Single changes to a nanobody against a bacterial DUF4160 protein

The target is a bacterial DUF4160 domain-containing protein: MPTIMRFSTSRLTIYPNEHGLPHFHLEFIDGDRCSVAIETLEILVGEVNPPKKMAEAIKWAVENQALLFAKWEEITR

The starting nanobody, numbered sequentially rather than by an antibody scheme, is: QVQLQESGGGLVQAGGSLRLSCAASGFIDELLSMGWYRQAPGKEREFVAAIFSTGVTNYADSVKGRFTISRDNAKNTVYLQMNSLKPEDTAVYYCAALIITGDAYERYWGQGTQVTVSS

Predicted starting complex, target first:
């Protein structure tokens, strides 16, 4: 599985065979999950409660947007 | 509580320019991005431009080369310089900010400013 980064209570993954806007998935240890657009860092699909759980991952994503775009291109071809 | 205040909208002829401003106020621990979305009548709100805390900027394809997003480094204020305006740019423009405040992670929206481009 192309897990890009692991956080304290979640992991960030880009899956192969994805389409549309470049995005990553966040999967939380409590079962919550969502997809997030790399361009805007907006949730595309899914629900995470409470939203504050996303903060660690989103702060990392802001600092690593170029890497995330590059991984999207590499993994989804 | 965080508030976003837009200004600078108005009526302009095609080919003209406008500059939008948006200031964020309130308690903000970390401002991750600020940007602009727009919504024309009968359409979904669409992304226009964003500037991130890293200085990275992203633009929708439809505005690349015509619009420039920038920020005041000393303030929580973002600007959208809109040049070579077209009637298709007519919309309500909304400022948006992605913010951490205390233990909250949220996207905040302004109330919108109307931009109308006449041919």
């Amino acid at each position: 599985m192309p897990t890009i980064m692991r956080f304290s209570t979640s992991r960030l993954t880009i899956y192969p065979n994805e389409h549309g806007l470049p995005h990553f998935h966040l999967e939380f240890i409590d079962g919550d999950r969502c997809s997030v657009a790399i361009e805007t860092l907006e949730i595309l699909v899914g629900e995470v409660n409470p939203p504050k759980k996303m903060a660690e991952a989103i702060k990392w994503a802001v600092e690593n947007q170029a890497l995330l775009f590059a991984k999207w291109e590499e993994i989804t071809r | 509580q965080v508030q976003l205040q837009e200004s600078g909208g108005g009526l302009v002829q095609a080919g003209g320019s406008l500059r939008l401003s948006c200031a964020a106020s309130g308690f903000i621990d970390e401002l991750l991005s600020m940007g602009w979305y727009r919504q024309a009548p009968g359409k979904e709100r669409e992304f226009v431009a964003a500037i991130f805390s890293t200085g990275v900027t992203n633009y929708a394809d439809s505005v690349k080369g015509r619009f420039t997003i920038s920020r005041d480094n000393a303030k929580n204020t973002v600007y959208l310089q809109m040049n070579s305006l077209k009637p298709e740019d007519t919309a309500v423009y909304y400022c948006a900010a992605l913010i951490i405040t205390g233990d909250a992670y949220e996207r905040y929206w302004g109330q919108g400013t109307q931009v109308t481009v006449s041919s």

All structures and binding outcomes here are computed predictions, not measurements.

The first design changes the binder's phenylalanine 52 to tyrosine, in CDR2, and the complex is predicted to hold less tightly than the starting one. Phe52 rests against the target's Thr40, Leu41 and Gln65. The added hydroxyl may be hard to accommodate there, but the variant has no reliable pose to confirm this. The starting design remains the incumbent, the best so far.

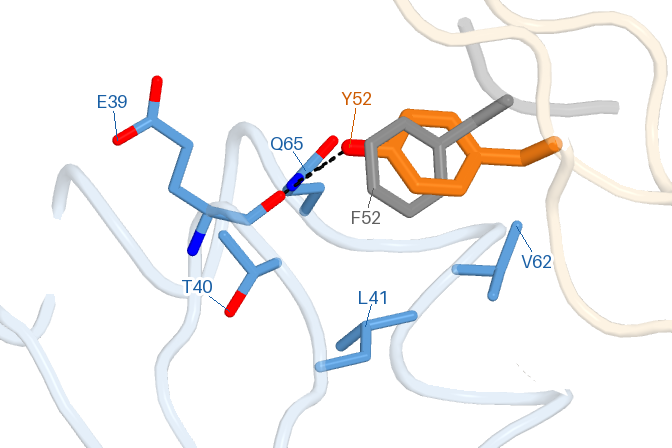
Phenylalanine 52 to tyrosine, with the old side chain gray, the new one orange, and target residues, including Thr40, Leu41 and Gln65, blue. Here and below, any dashes link polar atoms that lie close in one sampled model; the text follows the consensus of the predictions, so the two can differ.

Changing arginine 107 to glycine, in CDR3, lowers predicted affinity. Arg107 hydrogen-bonds to the backbone of the target's Thr40 and lies against its Glu42. Glycine, lacking a side chain, keeps no lasting contact, which probably accounts for the loss.

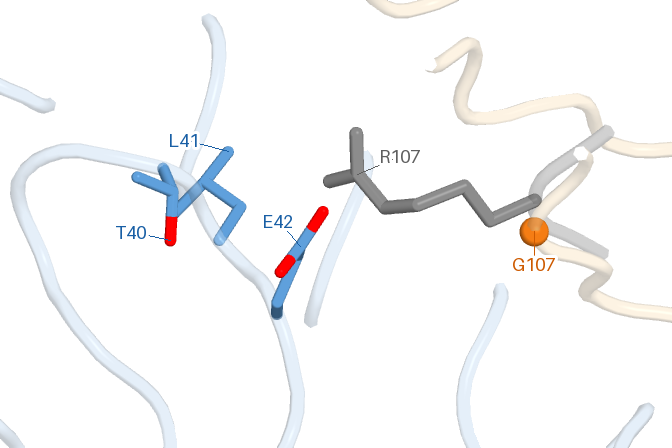
Arginine 107 to glycine, beside target Thr40, Leu41 and Glu42.

After changing glutamate 30 to aspartate, in CDR1, the binder is expected to roughly match the incumbent's affinity. Both acids form a salt bridge with the target's Lys59, so the shorter reach seems to matter little. A tie leaves the incumbent in place.

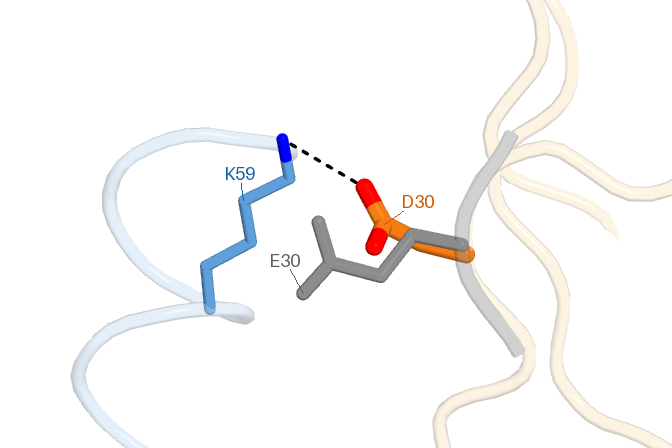
Glutamate 30 to aspartate, beside target Lys59.

The design changing threonine 54 to leucine, in CDR2, is predicted to bind less tightly than the incumbent. Thr54 touches the target's Val62 and Glu63, whereas leucine keeps only Glu63. A larger hydrophobic group left against an acid appears to be a poor exchange.

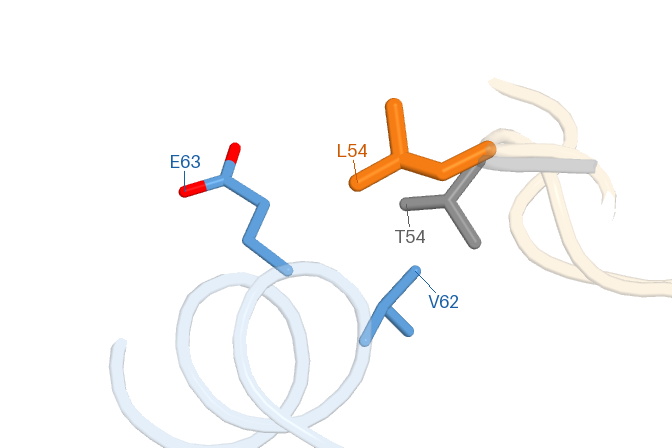
Threonine 54 to leucine, beside target Val62 and Glu63.

Changing the binder's phenylalanine 52 to glutamine reduces computed affinity. A flexible amide replaces the ring that covers the target's Thr40, Leu41 and Gln65, and its own contacts cannot be placed with confidence. Together with tyrosine, it suggests that this spot prefers a nonpolar ring.

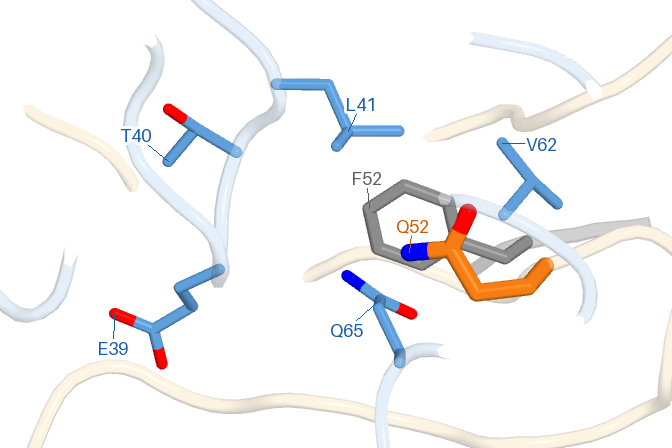
Phenylalanine 52 to glutamine, near target Thr40, Leu41 and Gln65.

After changing threonine 54 to asparagine, the binder shows a predicted loss in affinity. Asn54 gains a hydrogen bond to the backbone of the target's Val62 and still leans on that residue, but loses Glu63. A new hydrogen bond does not necessarily repay lost packing.

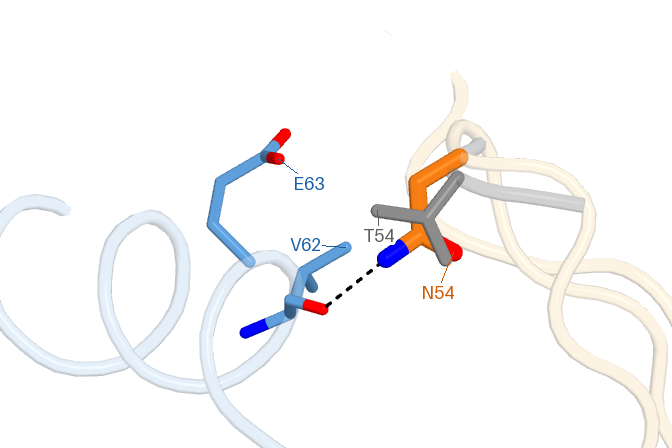
Threonine 54 to asparagine, near target Val62 and Glu63.

The design changing serine 53 to leucine, in CDR2, forms a weaker modelled complex than the incumbent. Ser53 only grazes the target's Val62, while leucine settles against it. That pairing looks favorable, so the contacts do not explain the result.

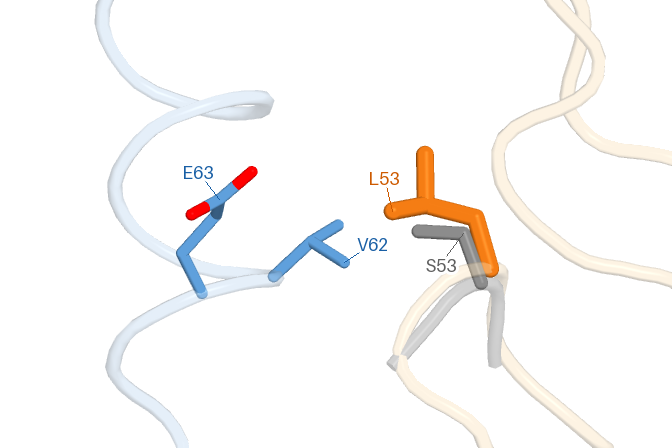
Serine 53 to leucine, with target Val62 and Glu63.

Changing the binder's threonine 54 to serine raises predicted affinity. Serine keeps threonine's contacts with the target's Val62 and Glu63 and adds a hydrogen bond to the Val62 backbone. Removing the methyl group plausibly lets the hydroxyl approach the helix without sacrificing packing, as asparagine does. This design becomes the incumbent.

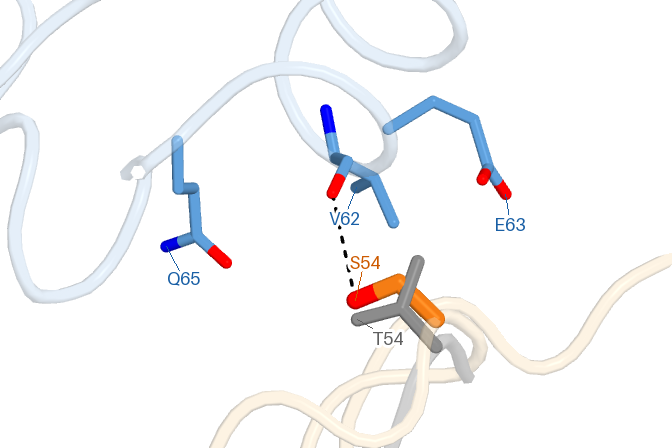
Threonine 54 to serine, with target Val62, Glu63 and Gln65.

After changing arginine 107 to tyrosine, the binder is expected to lose affinity relative to the new incumbent. Both side chains hydrogen-bond to the target's Thr40 backbone and touch its Glu42, but the incumbent's arginine also forms a salt bridge with Glu42. Neutral tyrosine cannot, which points to the value of the positive charge.

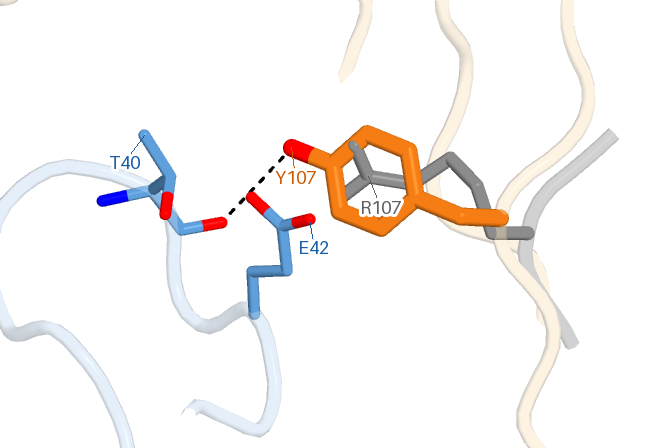
Arginine 107 to tyrosine, with target Thr40 and Glu42.

The design changing serine 53 to methionine is predicted to bind less tightly than the incumbent. Ser53 now brushes the target's Val62 and Glu63, and methionine brushes only Val62. Such faint contacts explain little, though the loop may prefer a small residue here.

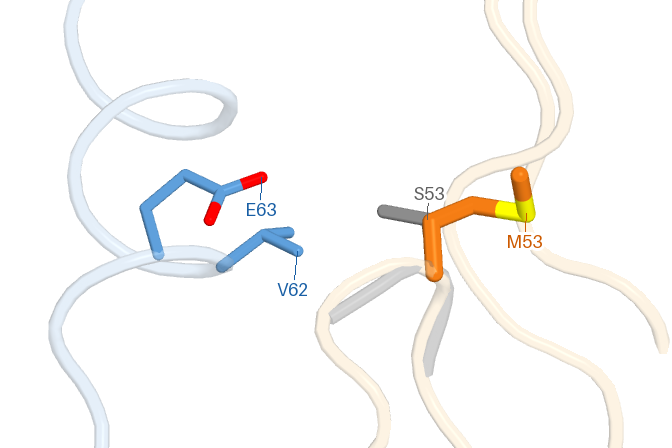
Serine 53 to methionine, beside target Val62 and Glu63.

Changing asparagine 58 to tyrosine, in CDR2, lowers modelled affinity. Asn58 lies against the target's Glu39 and hydrogen-bonds to its backbone. Tyrosine gives up the bond while spreading across the target's Glu39, Gln65 and Phe69. With this rigid ring, the wider contact apparently falls short of compensating.

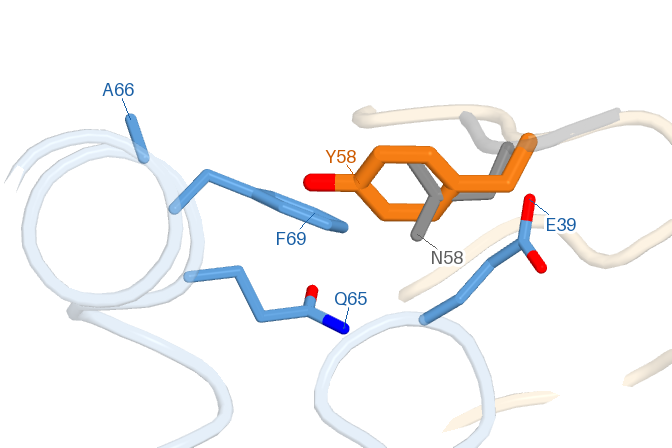
Asparagine 58 to tyrosine, near target Glu39, Gln65 and Phe69.

After changing asparagine 58 to aspartate, the binder shows a large predicted loss in affinity. Aspartate still touches the target's Glu39, but loses the backbone hydrogen bond and brings two negative charges together. Elsewhere, the binder's Tyr37 loses its hydrogen bond to target Glu42, and its Phe47 and Ser54 lose packing against target Glu39 and Val62, respectively. Local repulsion seems to unsettle the wider interface.

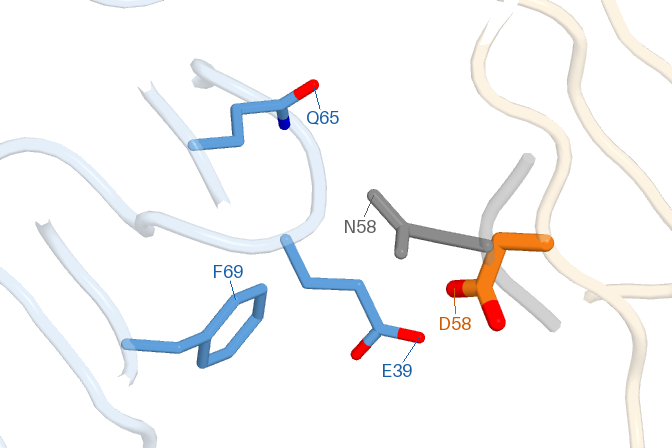
Asparagine 58 to aspartate, near target Glu39, Gln65 and Phe69.

The design changing serine 54 to lysine forms a weaker computed complex than the incumbent. Lysine touches the target's Glu63 but forfeits both the packing and the backbone hydrogen bond at its Val62. Although the charges are opposite, no salt bridge to Glu63 appears in return.

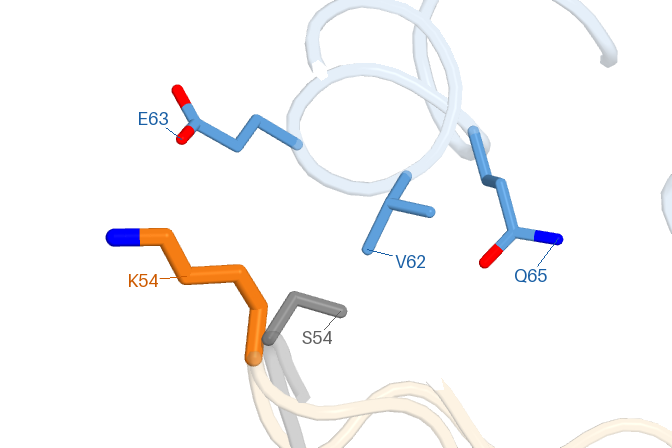
Serine 54 to lysine, with target Val62, Glu63 and Gln65.

Changing the binder's serine 54 to tryptophan sharply lowers predicted affinity. The hydroxyl that bonds to the target's Val62 backbone is gone, and no dependable pose emerges. A bulky indole probably cannot fit where serine meets the helix.

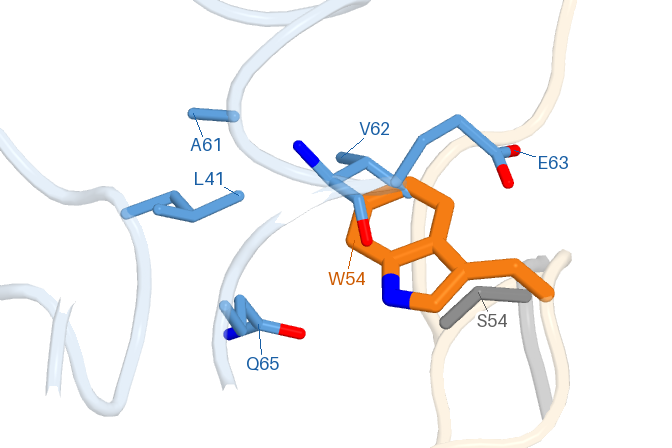
Serine 54 to tryptophan, with the variant laid onto the earlier design's pose near target Val62, Glu63 and Gln65.

After changing serine 54 to tyrosine, the binder is expected to lose a great deal of affinity. Its placement is again uncertain, so new contacts cannot be read. Tyrosine has a hydroxyl, but likely holds it too far out to reproduce serine's bond to the target's Val62.

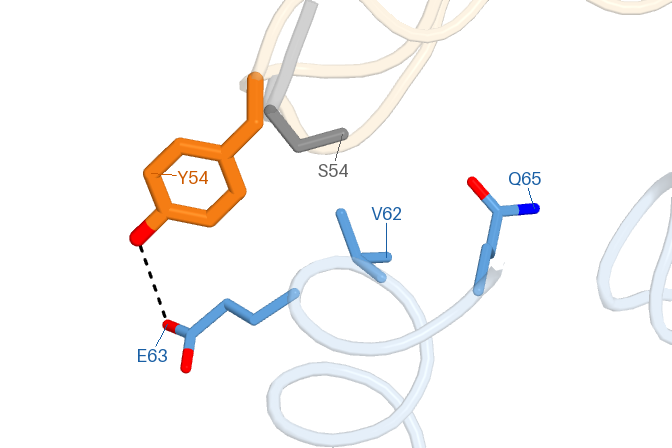
Serine 54 to tyrosine, beside target Val62, Glu63 and Gln65.

The design changing asparagine 58 to methionine is predicted to bind more tightly than the incumbent. Methionine loses the hydrogen bond to the target's Glu39 backbone, but lies along its Glu39, Gln65 and Phe69. Tyrosine reaches the same residues, so the difference may be fit: a flexible, nonpolar chain can adapt to a surface that a stiff ring cannot. Met58 joins Ser54 in the incumbent.

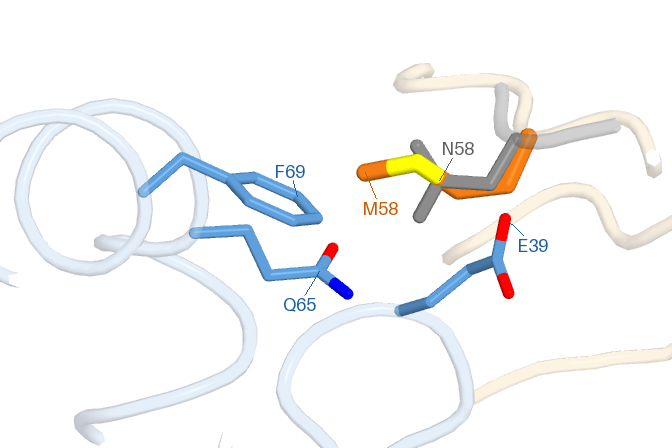
Asparagine 58 to methionine, with target Glu39, Gln65 and Phe69.

Changing threonine 101 to proline, in CDR3, greatly raises predicted affinity. Thr101 has no persistent contact, whereas proline nestles against Met54, Ala55 and Ile58 on the target's helix. The binder's Leu32 also gains the target's Leu41 and Ile58, and the binder's Gly102 forms a backbone-to-backbone hydrogen bond with target Lys52. Meanwhile, binder Glu30 loses its salt bridge to target Lys59, and binder Asp103 leaves target Lys52. Proline probably both supplies a hydrophobic surface and holds the loop in a useful shape. Pro101 is carried forward.

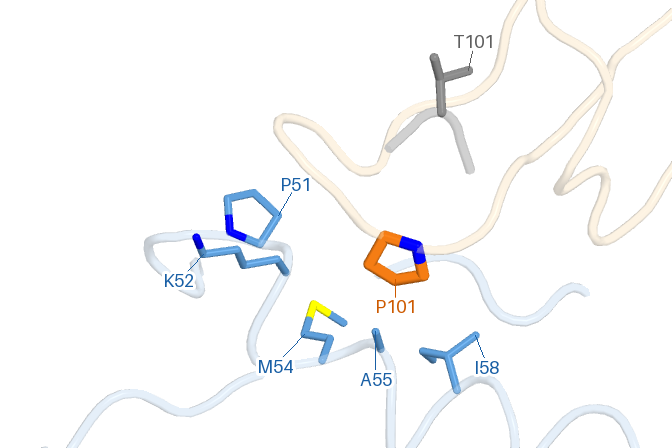
Threonine 101 to proline, with the old binder laid onto the new pose near target Lys52, Met54, Ala55 and Ile58.

After changing leucine 98 to isoleucine, in CDR3, the binder shows a large computed loss in affinity. Leu98 only skims the target's Thr40 and Leu41, and isoleucine skims these and Glu42. However, the binder's Pro101 loses its hold on target Met54, Ala55 and Ile58, while its Glu30 regains the salt bridge to target Lys59. Branching closer to the backbone may reshape the loop and pull the proline away. The incumbent stays.

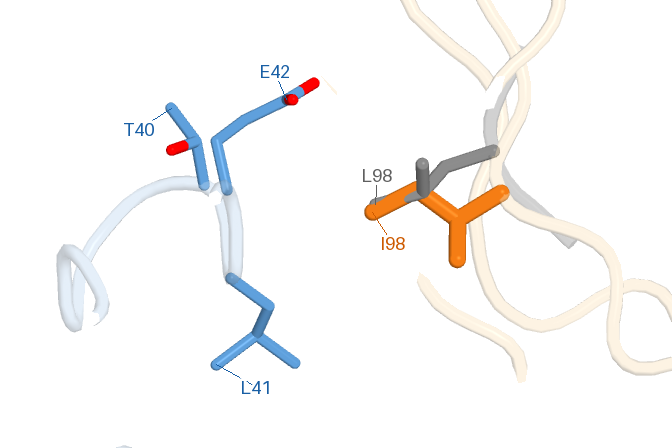
Leucine 98 to isoleucine, near target Thr40, Leu41 and Glu42.

The best design overall combines threonine 54 to serine, asparagine 58 to methionine and threonine 101 to proline. Its interface is confidently modelled, and it is predicted to bind far more tightly than the start.

Its sequence is: QVQLQESGGGLVQAGGSLRLSCAASGFIDELLSMGWYRQAPGKEREFVAAIFSSGVTMYADSVKGRFTISRDNAKNTVYLQMNSLKPEDTAVYYCAALIIPGDAYERYWGQGTQVTVSS

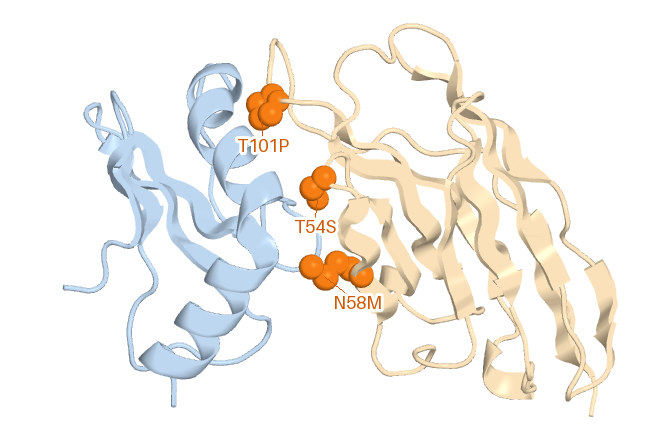
The whole final complex, with the target pale blue, the binder pale orange and the side chains that differ from the start as orange spheres.

Against this target, the predictions favor hydrophobic packing on the helices, anchored by hydrogen bonds to exposed backbone. The binder's Pro101, Leu32 and Tyr105 gather around the target's Ile58, with binder Ile100 against target Ala55 and Lys59, and binder Gly102 bonded to the target's Lys52 backbone. In CDR2, they favor a nonpolar ring at 52, serine over larger residues at 53, a small hydroxyl at 54 for the target's Val62 backbone, and a flexible hydrophobic chain at 58 reaching its Phe69.

Along the target's loop from Glu39 to Ile43, the favored binder packs with Phe47, bonds to the backbone through Tyr105 and Arg107, and meets target Glu42 with a hydrogen bond from Tyr37 and a positive charge at 107. The predictions disfavor an acid at binder position 58, bulk at 53 or 54, added polarity at 52 and the loss of Arg107. They also favor keeping Leu98, where even an isomer appears to draw CDR3 away from the helix.